# Shaping a minibinder against a nucleotidyltransferase domain

The surface this binder covers is a stretch of helix and the loops beside it, where acidic side chains and exposed backbone lie around a patch of proline and aromatic rings. It belongs to a polymerase beta nucleotidyltransferase domain-containing protein from Bacteroidales.

Target sequence: MNSILWDKYGLSVANGKRITDILSQFAEVREAILFGSRAKGNYKPGSDVDLAVKGPISKDVLSALLTAFEDSILPYFFDVVIYEHITNKALKEHIDRVGISIYKPFITFS

The binder has 91 residues and meets the target with its first and second helices.

Starting design: PSEEERAALEALREQLKDKIGFTKRVMVKHARLIKEGEALHERLKAAGADPDLVQAAKDHVDAVKTTLPNGKPKLKRLYAALAETERRLRQ

The two are predicted to dock like this:
């Protein structure tokens, strides 16, 4: 389990764990990258949670993920993009440069 | 627009519609969370619950109250982007 400094991004540990617990319900999500103002550290208290999700994520899976965030008690607006579907080069380069990996399911090596 | 540009604009249009719907549903959720959270906070206080639990309930309500006002400007930007996307599709 990665030790994420959630407070650095304006998120409580409890809410950070809730976000990753929701992401873990979807096997198609291979990684989630926090970007935008929270990743840069210039967020305001009500700033969106901007996520780029990596993996073989269909439109239906994305819709179900957003529904799971909607059904939660999380006090945020989420903006979620599928990393592999990004066509805006500047956005993709921004995510690559400043994005913070907050979820990458553990793979056991034996 | 080229065939490729038109396909990209159609995809963007669908993404924007989905984001608008999601944003509206979250605004409704946040209004509900405030009402329910204030009731929970008062019940915990009245029951003499652990002070940390009472504070967590208050902090959660305050967080939702801070976020909820951002919904309307977010919708305004999304609707503007959708209108521009649809305008380009009609060229």
């Amino acid at each position: 389990m990665n030790s994420i400094l959630w407070d650095k991004y304006g998120l409580s540990v409890a809410n950070g764990k809730r976000i990753t617990d929701i992401l873990s319900q979807f096997a198609e999500v291979r990684e989630a990258i926090l970007f935008g103002s929270r990743a840069k550290g210039n967020y305001k208290p009500g700033s969106d949670v901007d996520l780029a999700v990596k993996g073989p994520i269909s439109k239906d899976v994305l819709s179900a993920l957003l529904t799971a965030f909607e059904d939660s008690i999380l006090p945020y607006f989420f903006d979620v993009v599928i990393y592999e579907h990004i066509t805006n080069k500047a956005l993709k380069e921004h995510i690559d440069r400043v994005g913070i990996s907050i979820y990458k399911p553990f793979i056991t090596f034996s | 627009p080229s065939e490729e540009e038109r396909a990209a604009l159609e995809a963007l249009r669908e993404q924007l519609k989905d984001k608008i719907g999601f944003t509206k549903r979250v605004m409704v959720k946040h209004a509900r969370l405030i009402k329910e959270g204030e009731a929970l906070h008062e019940r915990l206080k009245a029951a003499g619950a652990d002070p940390d639990l009472v504070q967590a309930a208050k902090d959660h309500v305050d967080a939702v109250k801070t976020t909820l006002p951002n919904g309307k400007p977010k919708l305004k930007r999304l609707y503007a982007a959708l209108a521009e996307t649809e305008r380009r599709l009609r060229q």

The structures and the effect of each edit are inferred by computation, not measured. Each variant is made from, and compared with, the best design so far, called the parent sequence. Edits are always in the binder.

## T67D

What does T67D, an acid in the second helix, do? It is predicted to destabilize the complex greatly. The binder's threonine hydrogen-bonds to the backbone of target P75 and rests against P75, Y76 and F77. The variant has no reliable placement, but burying a charge among those rings is plausibly costly.

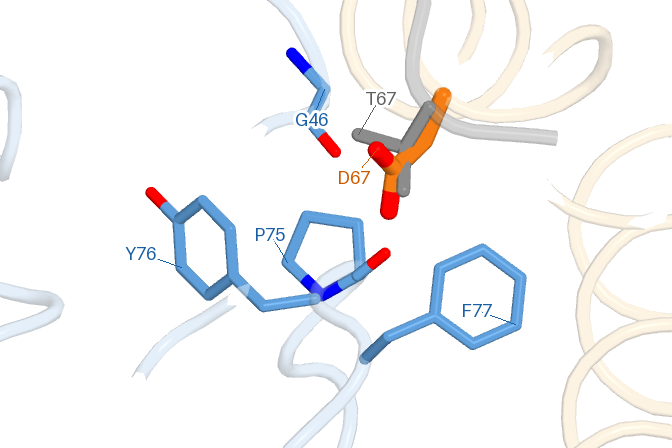
T67D beside target G46, P75, Y76 and F77, with the old side chain gray, the new one orange and target residues blue. Dashes in these pictures mark polar contacts in a single prediction; some don't hold up in repeat predictions, and the text doesn't count them.

## F22L/M27F/A63P

How does F22L/M27F/A63P, spanning both helices, fare? It is computed to be strongly unfavorable. In the parent sequence, F22 lies on target L66 and F78, M27 on target F77, and A63 on target P75. The new contacts are uncertain. Proline lacks the backbone hydrogen a helix relies on, making it a suspect, though no edit is isolated.

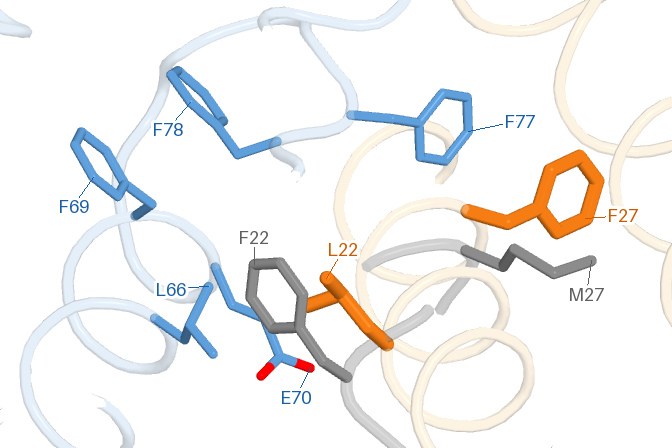
F22L and M27F near target L66, F69, E70, F77 and F78.

## K19S

Does K19S, in the first helix, matter? Predicted affinity is far lower. Binder K19 has no consistent partner on the target, and the variant cannot be placed with confidence, so the contacts do not explain this result.

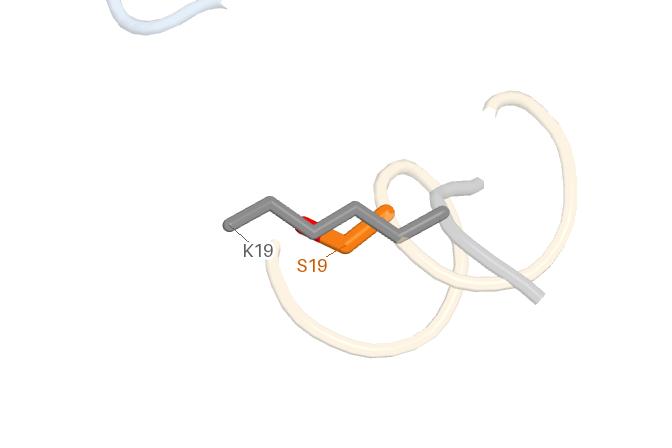
K19S overlaid on the parent sequence's pose, with no target residue near enough to draw.

## D18H/F22I/V64K

What follows from D18H/F22I/V64K? The set is predicted to be very harmful. In the first helix, H18 gains a hydrogen bond to target S63, while I22 keeps target L66 but loses F78. In the second, V64 sits against target P75, whereas K64 only grazes it and I73.

Binder V26 gains contact with target E70 as binder K29 stops leaning on it, and K29's backbone partners shift from target F69 and L74 to E70 and D71. Lost nonpolar contact may outweigh the gains.

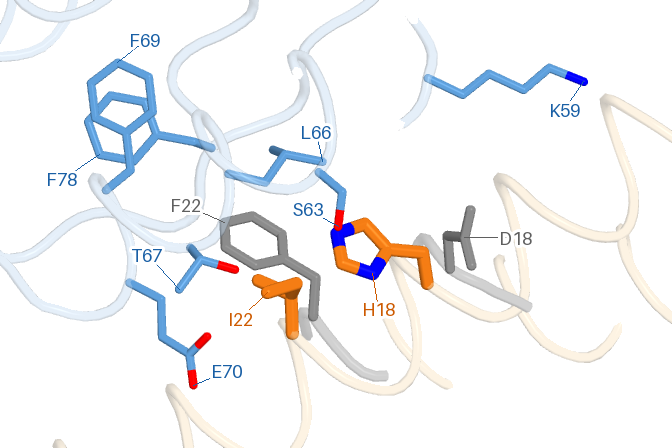
F22I and D18H with target S63, L66, E70 and F78.

## F22Y/R25L/K74E

How does the complex respond to F22Y/R25L/K74E? These edits are predicted to destabilize it severely, and no dependable arrangement emerges. In the parent sequence, R25 forms a salt bridge with target E70, and K74 pairs with target D48 and D79. Removing these positive charges and facing acids with an acid could explain the result, although the hydroxyl added at position 22 may contribute.

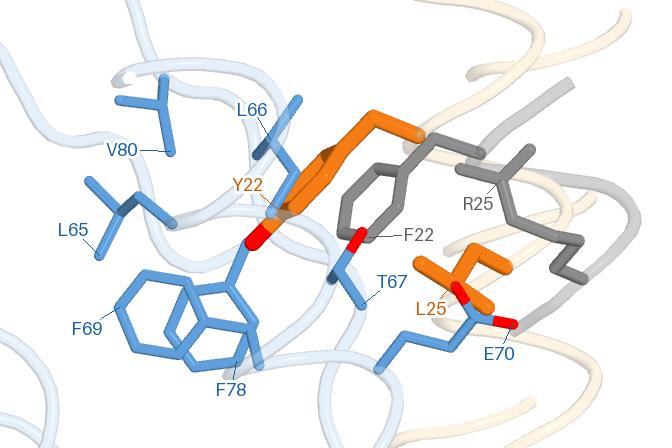
F22Y and R25L overlaid on the parent sequence's pose, near target L66, E70 and F78.

## R25K

What happens when R25K trades one positive side chain for another? The edit is computed to be highly unfavorable. Lysine still lies against target E70, but the salt bridge is gone. Arginine's longer reach and broader charged group probably matter from this spot on the first helix.

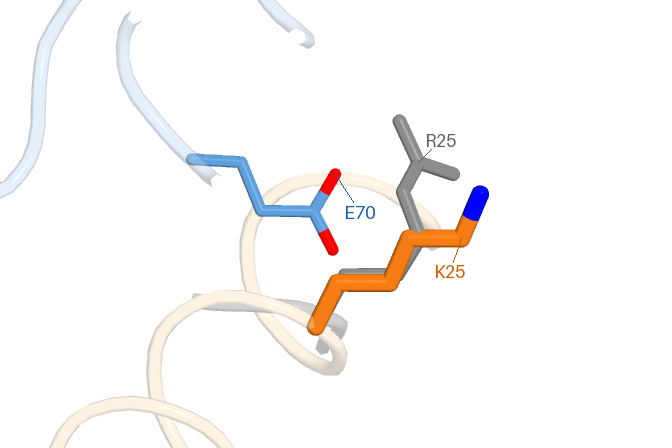
R25K beside target E70.

## H60Y

What does H60Y bring to the second helix? Predicted affinity is much lower. Tyrosine keeps histidine's hydrogen bond to the backbone of target I73, but neither it nor binder L33 now nestles against that isoleucine. Binder K29 gains a bond to the backbone of target E70, apparently too little compensation.

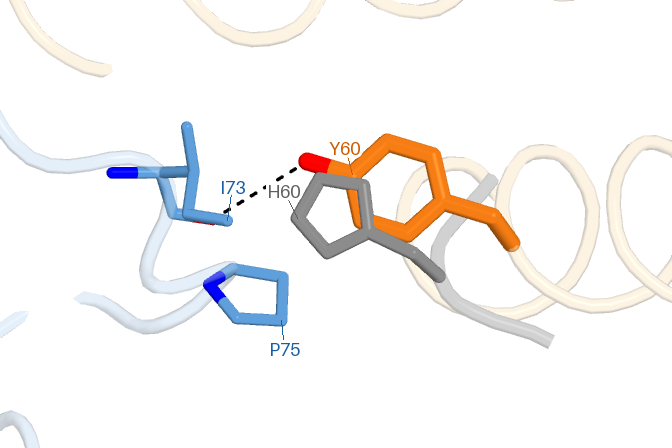
H60Y with target I73 and P75.

## R25M

How does a long, neutral side chain fare in R25M? It is predicted to be very harmful. The variant's position on the target is uncertain, but methionine cannot form arginine's salt bridge with target E70. Together with R25K, this suggests that the starting design depends on that pairing.

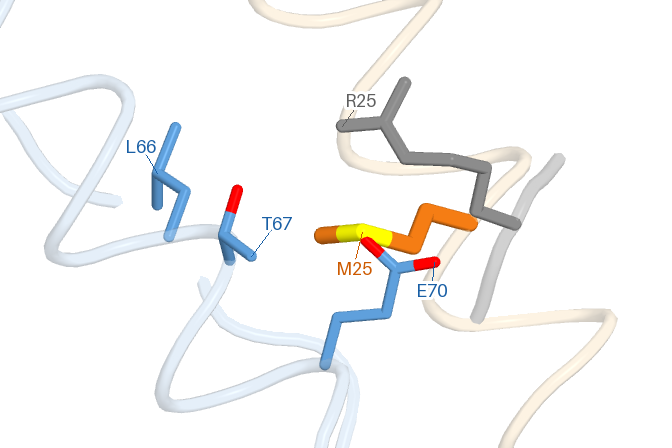
R25M overlaid on the parent sequence's pose, near target L66, T67 and E70.

## F22R/H60Y/A63L

What comes of F22R/H60Y/A63L? The combination is predicted to stabilize the complex, and it becomes the parent sequence. R22 gives up phenylalanine's contact with target F78 but keeps L66. It also hydrogen-bonds to target S63 and T67 and lies along E70, forming a salt bridge. Arginine seems suited to this mixed face of the target helix, with a carbon stem for the leucine and a charged tip for its polar neighbors.

Y60 retains the backbone bond to target I73 and rests on P75, while L63 extends alanine's contact with target P75 to Y76. Binder T23 and T67 lose touch with target F77, and the latter picks up target G46. No edit can take sole credit, but since H60Y alone is computed to be unfavorable, its companions either offset it or change how it fits.

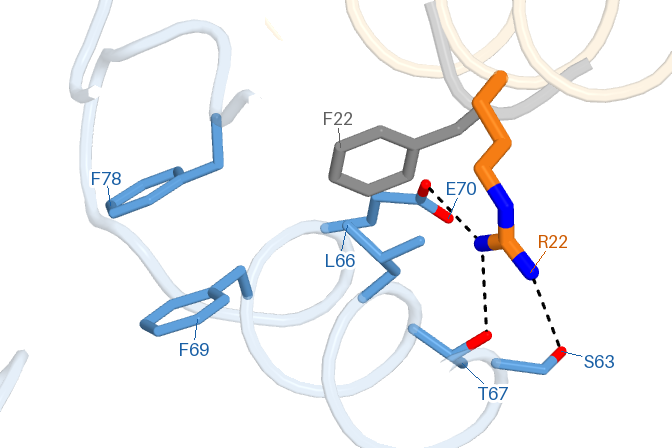
F22R among target S63, L66, T67, E70 and F78.

## R22H

What is the effect of a ring at this position, in R22H? Predicted affinity is far lower, with no trustworthy placement. Histidine is shorter and mostly neutral, so it probably cannot reproduce arginine's bonds to target S63, T67 and E70.

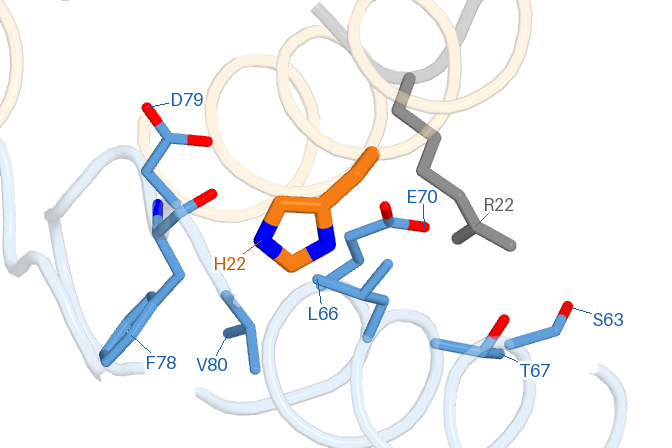
R22H overlaid on the parent sequence's pose, near target S63, L66, T67 and E70.

## R22F/V64I/T67S

Where does R22F/V64I/T67S lead? It is computed to be strongly unfavorable. F22 touches target L66 and E70 but lacks arginine's hydrogen bonds and salt bridge. I64 meets target P75 as valine does. S67 keeps the bond to that proline's backbone but, without threonine's methyl group, no longer fits closely against target G46 and P75. The loss at either 22 or 67 could be responsible.

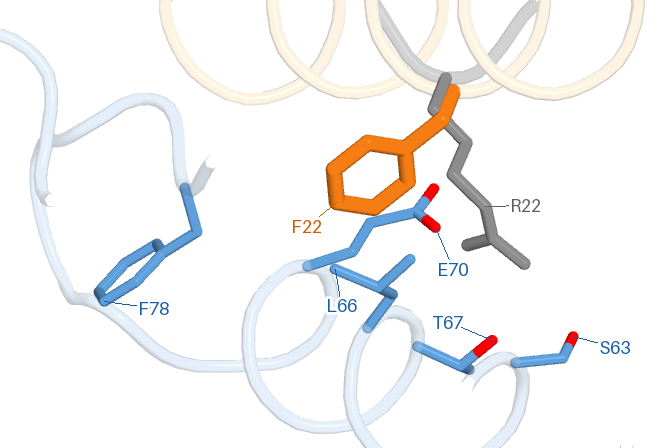
R22F with target S63, L66, T67, E70 and F78.

## L63F

What does the added bulk of L63F do? It is predicted to destabilize the complex. Phenylalanine touches target P75 and Y76 just as leucine does, but binder T67 stops resting on P75. The rigid ring may disturb the fit one helical turn away.

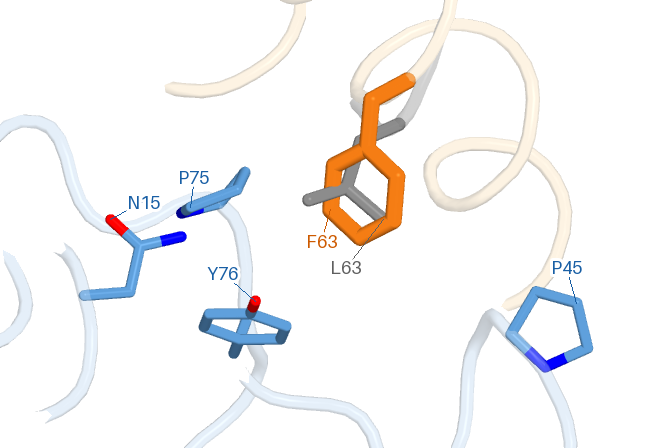
L63F near target N15, P45, P75 and Y76.

## H30F

How does H30F, an exchange of rings in the first helix, turn out? Predicted affinity is higher, and the edit joins the parent sequence. Both rings lie against target P75, Y76 and F77, but phenylalanine has no polar nitrogens to bury, which likely suits this hydrophobic patch. Binder T67 regains target F77 and releases G46, while binder V64 leaves target P75.

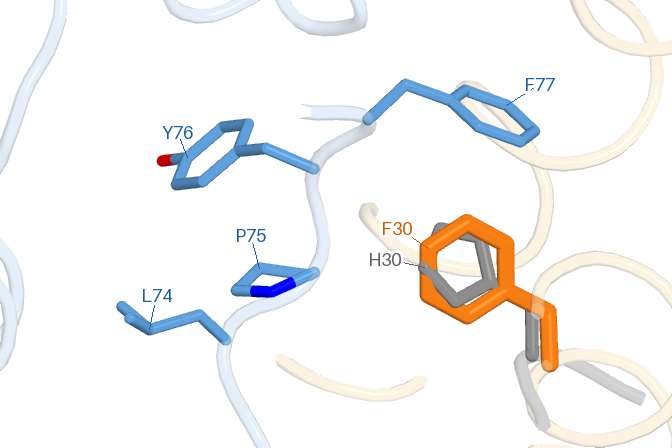
H30F against target L74, P75, Y76 and F77.

## R22K

Does R22K, which keeps the charge, change anything? It is predicted to be harmful. Lysine retains only the contact with target L66, losing the hydrogen bonds to S63 and T67 and all contact with E70. Arginine's branched tip, able to donate hydrogen bonds in several directions, appears to matter beyond its charge.

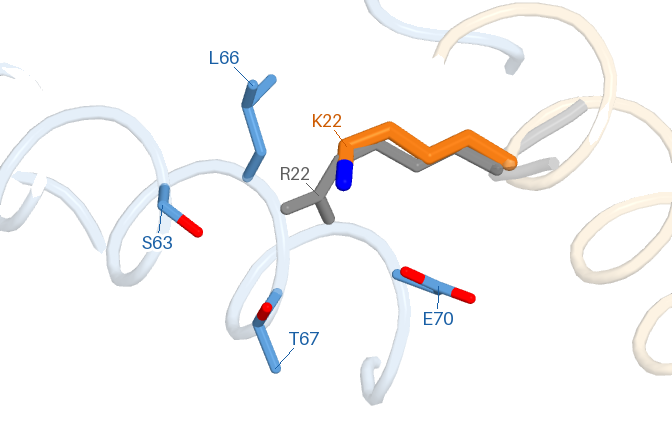
R22K with target S63, L66, T67 and E70.

## M27A/Y60S/K74E

What should we expect of M27A/Y60S/K74E? It is predicted to destabilize the complex greatly, leaving the new contacts unresolved. In the parent sequence, M27 and K74 touch target F77, K74 pairs with target D48, and Y60 engages target I73 and P75. The smaller side chains probably leave gaps, and glutamate may repel D48, but their shares cannot be separated.

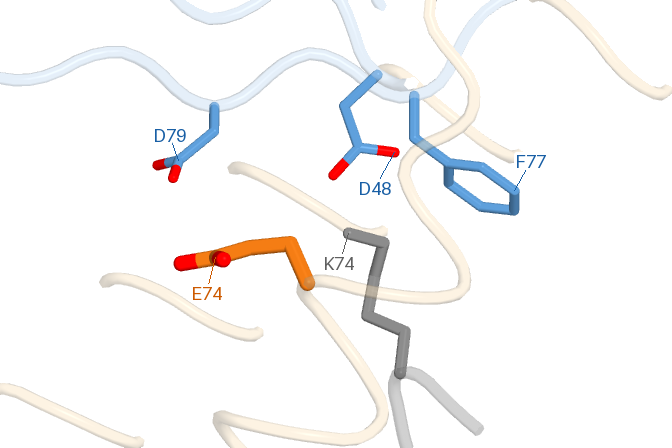
K74E overlaid on the parent sequence's pose, near target D48, F77 and D79.

## V26N/K29H/F30W

How does the first helix take V26N/K29H/F30W? The set is computed to be highly unfavorable. Binder K29 lies along target E70 and bonds to the backbone of E70 and S72, whereas H29 finds no lasting partner. N26 keeps target F77 but loses E70. W30 covers the same residues as phenylalanine, while binder T23 replaces M27 against target F77. The lost backbone bonds are a plausible cause, though the other edits may add to it.

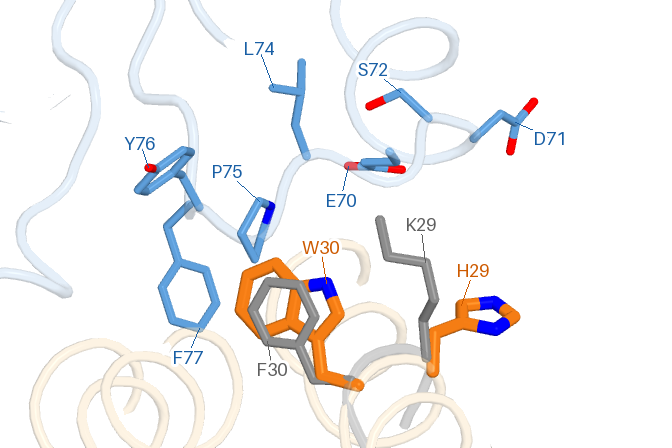
F30W and K29H with target E70, S72, P75, Y76 and F77.

## What this target wants from a binder

The best design carries F22R/H30F/H60Y/A63L, and its predicted affinity is far higher than the starting design's, with a confidently modelled interface.

Final sequence: PSEEERAALEALREQLKDKIGRTKRVMVKFARLIKEGEALHERLKAAGADPDLVQAAKDYVDLVKTTLPNGKPKLKRLYAALAETERRLRQ

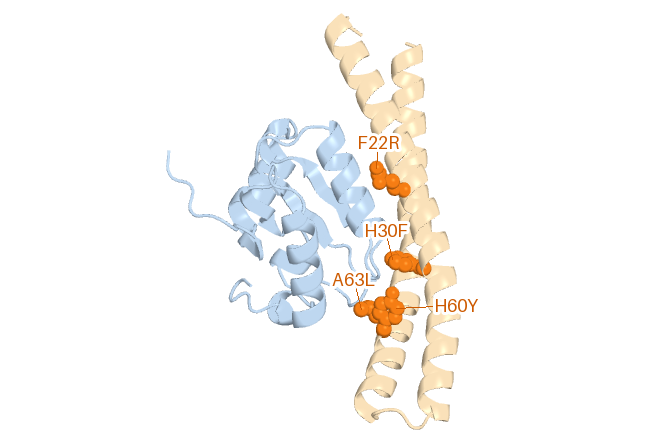
The whole final complex, with the target pale blue, the binder pale orange and the side chains of F22R/H30F/H60Y/A63L as orange spheres.

The predictions favor nonpolar cover over target P75, Y76 and F77, supplied by binder V26, M27, F30 and L63. Single edits support phenylalanine over histidine at 30 and leucine over phenylalanine at 63. Around this patch, binder K29, Y60, T67 and N70 hydrogen-bond to the target's backbone, though Y60 is favored only in combination and N70 is untested.

At the edges, the predictions favor positive side chains that reach the target's acids: arginine at binder position 22 for target S63, T67 and E70, and, on the evidence of combined edits, lysine at 74 for target D48. Binder R25 matters in the starting design, although it is not among the final contacts. The predictions argue against acids at binder positions 67 and 74, probably against proline within the second helix, and against treating lysine as a substitute for an arginine that pairs with target E70.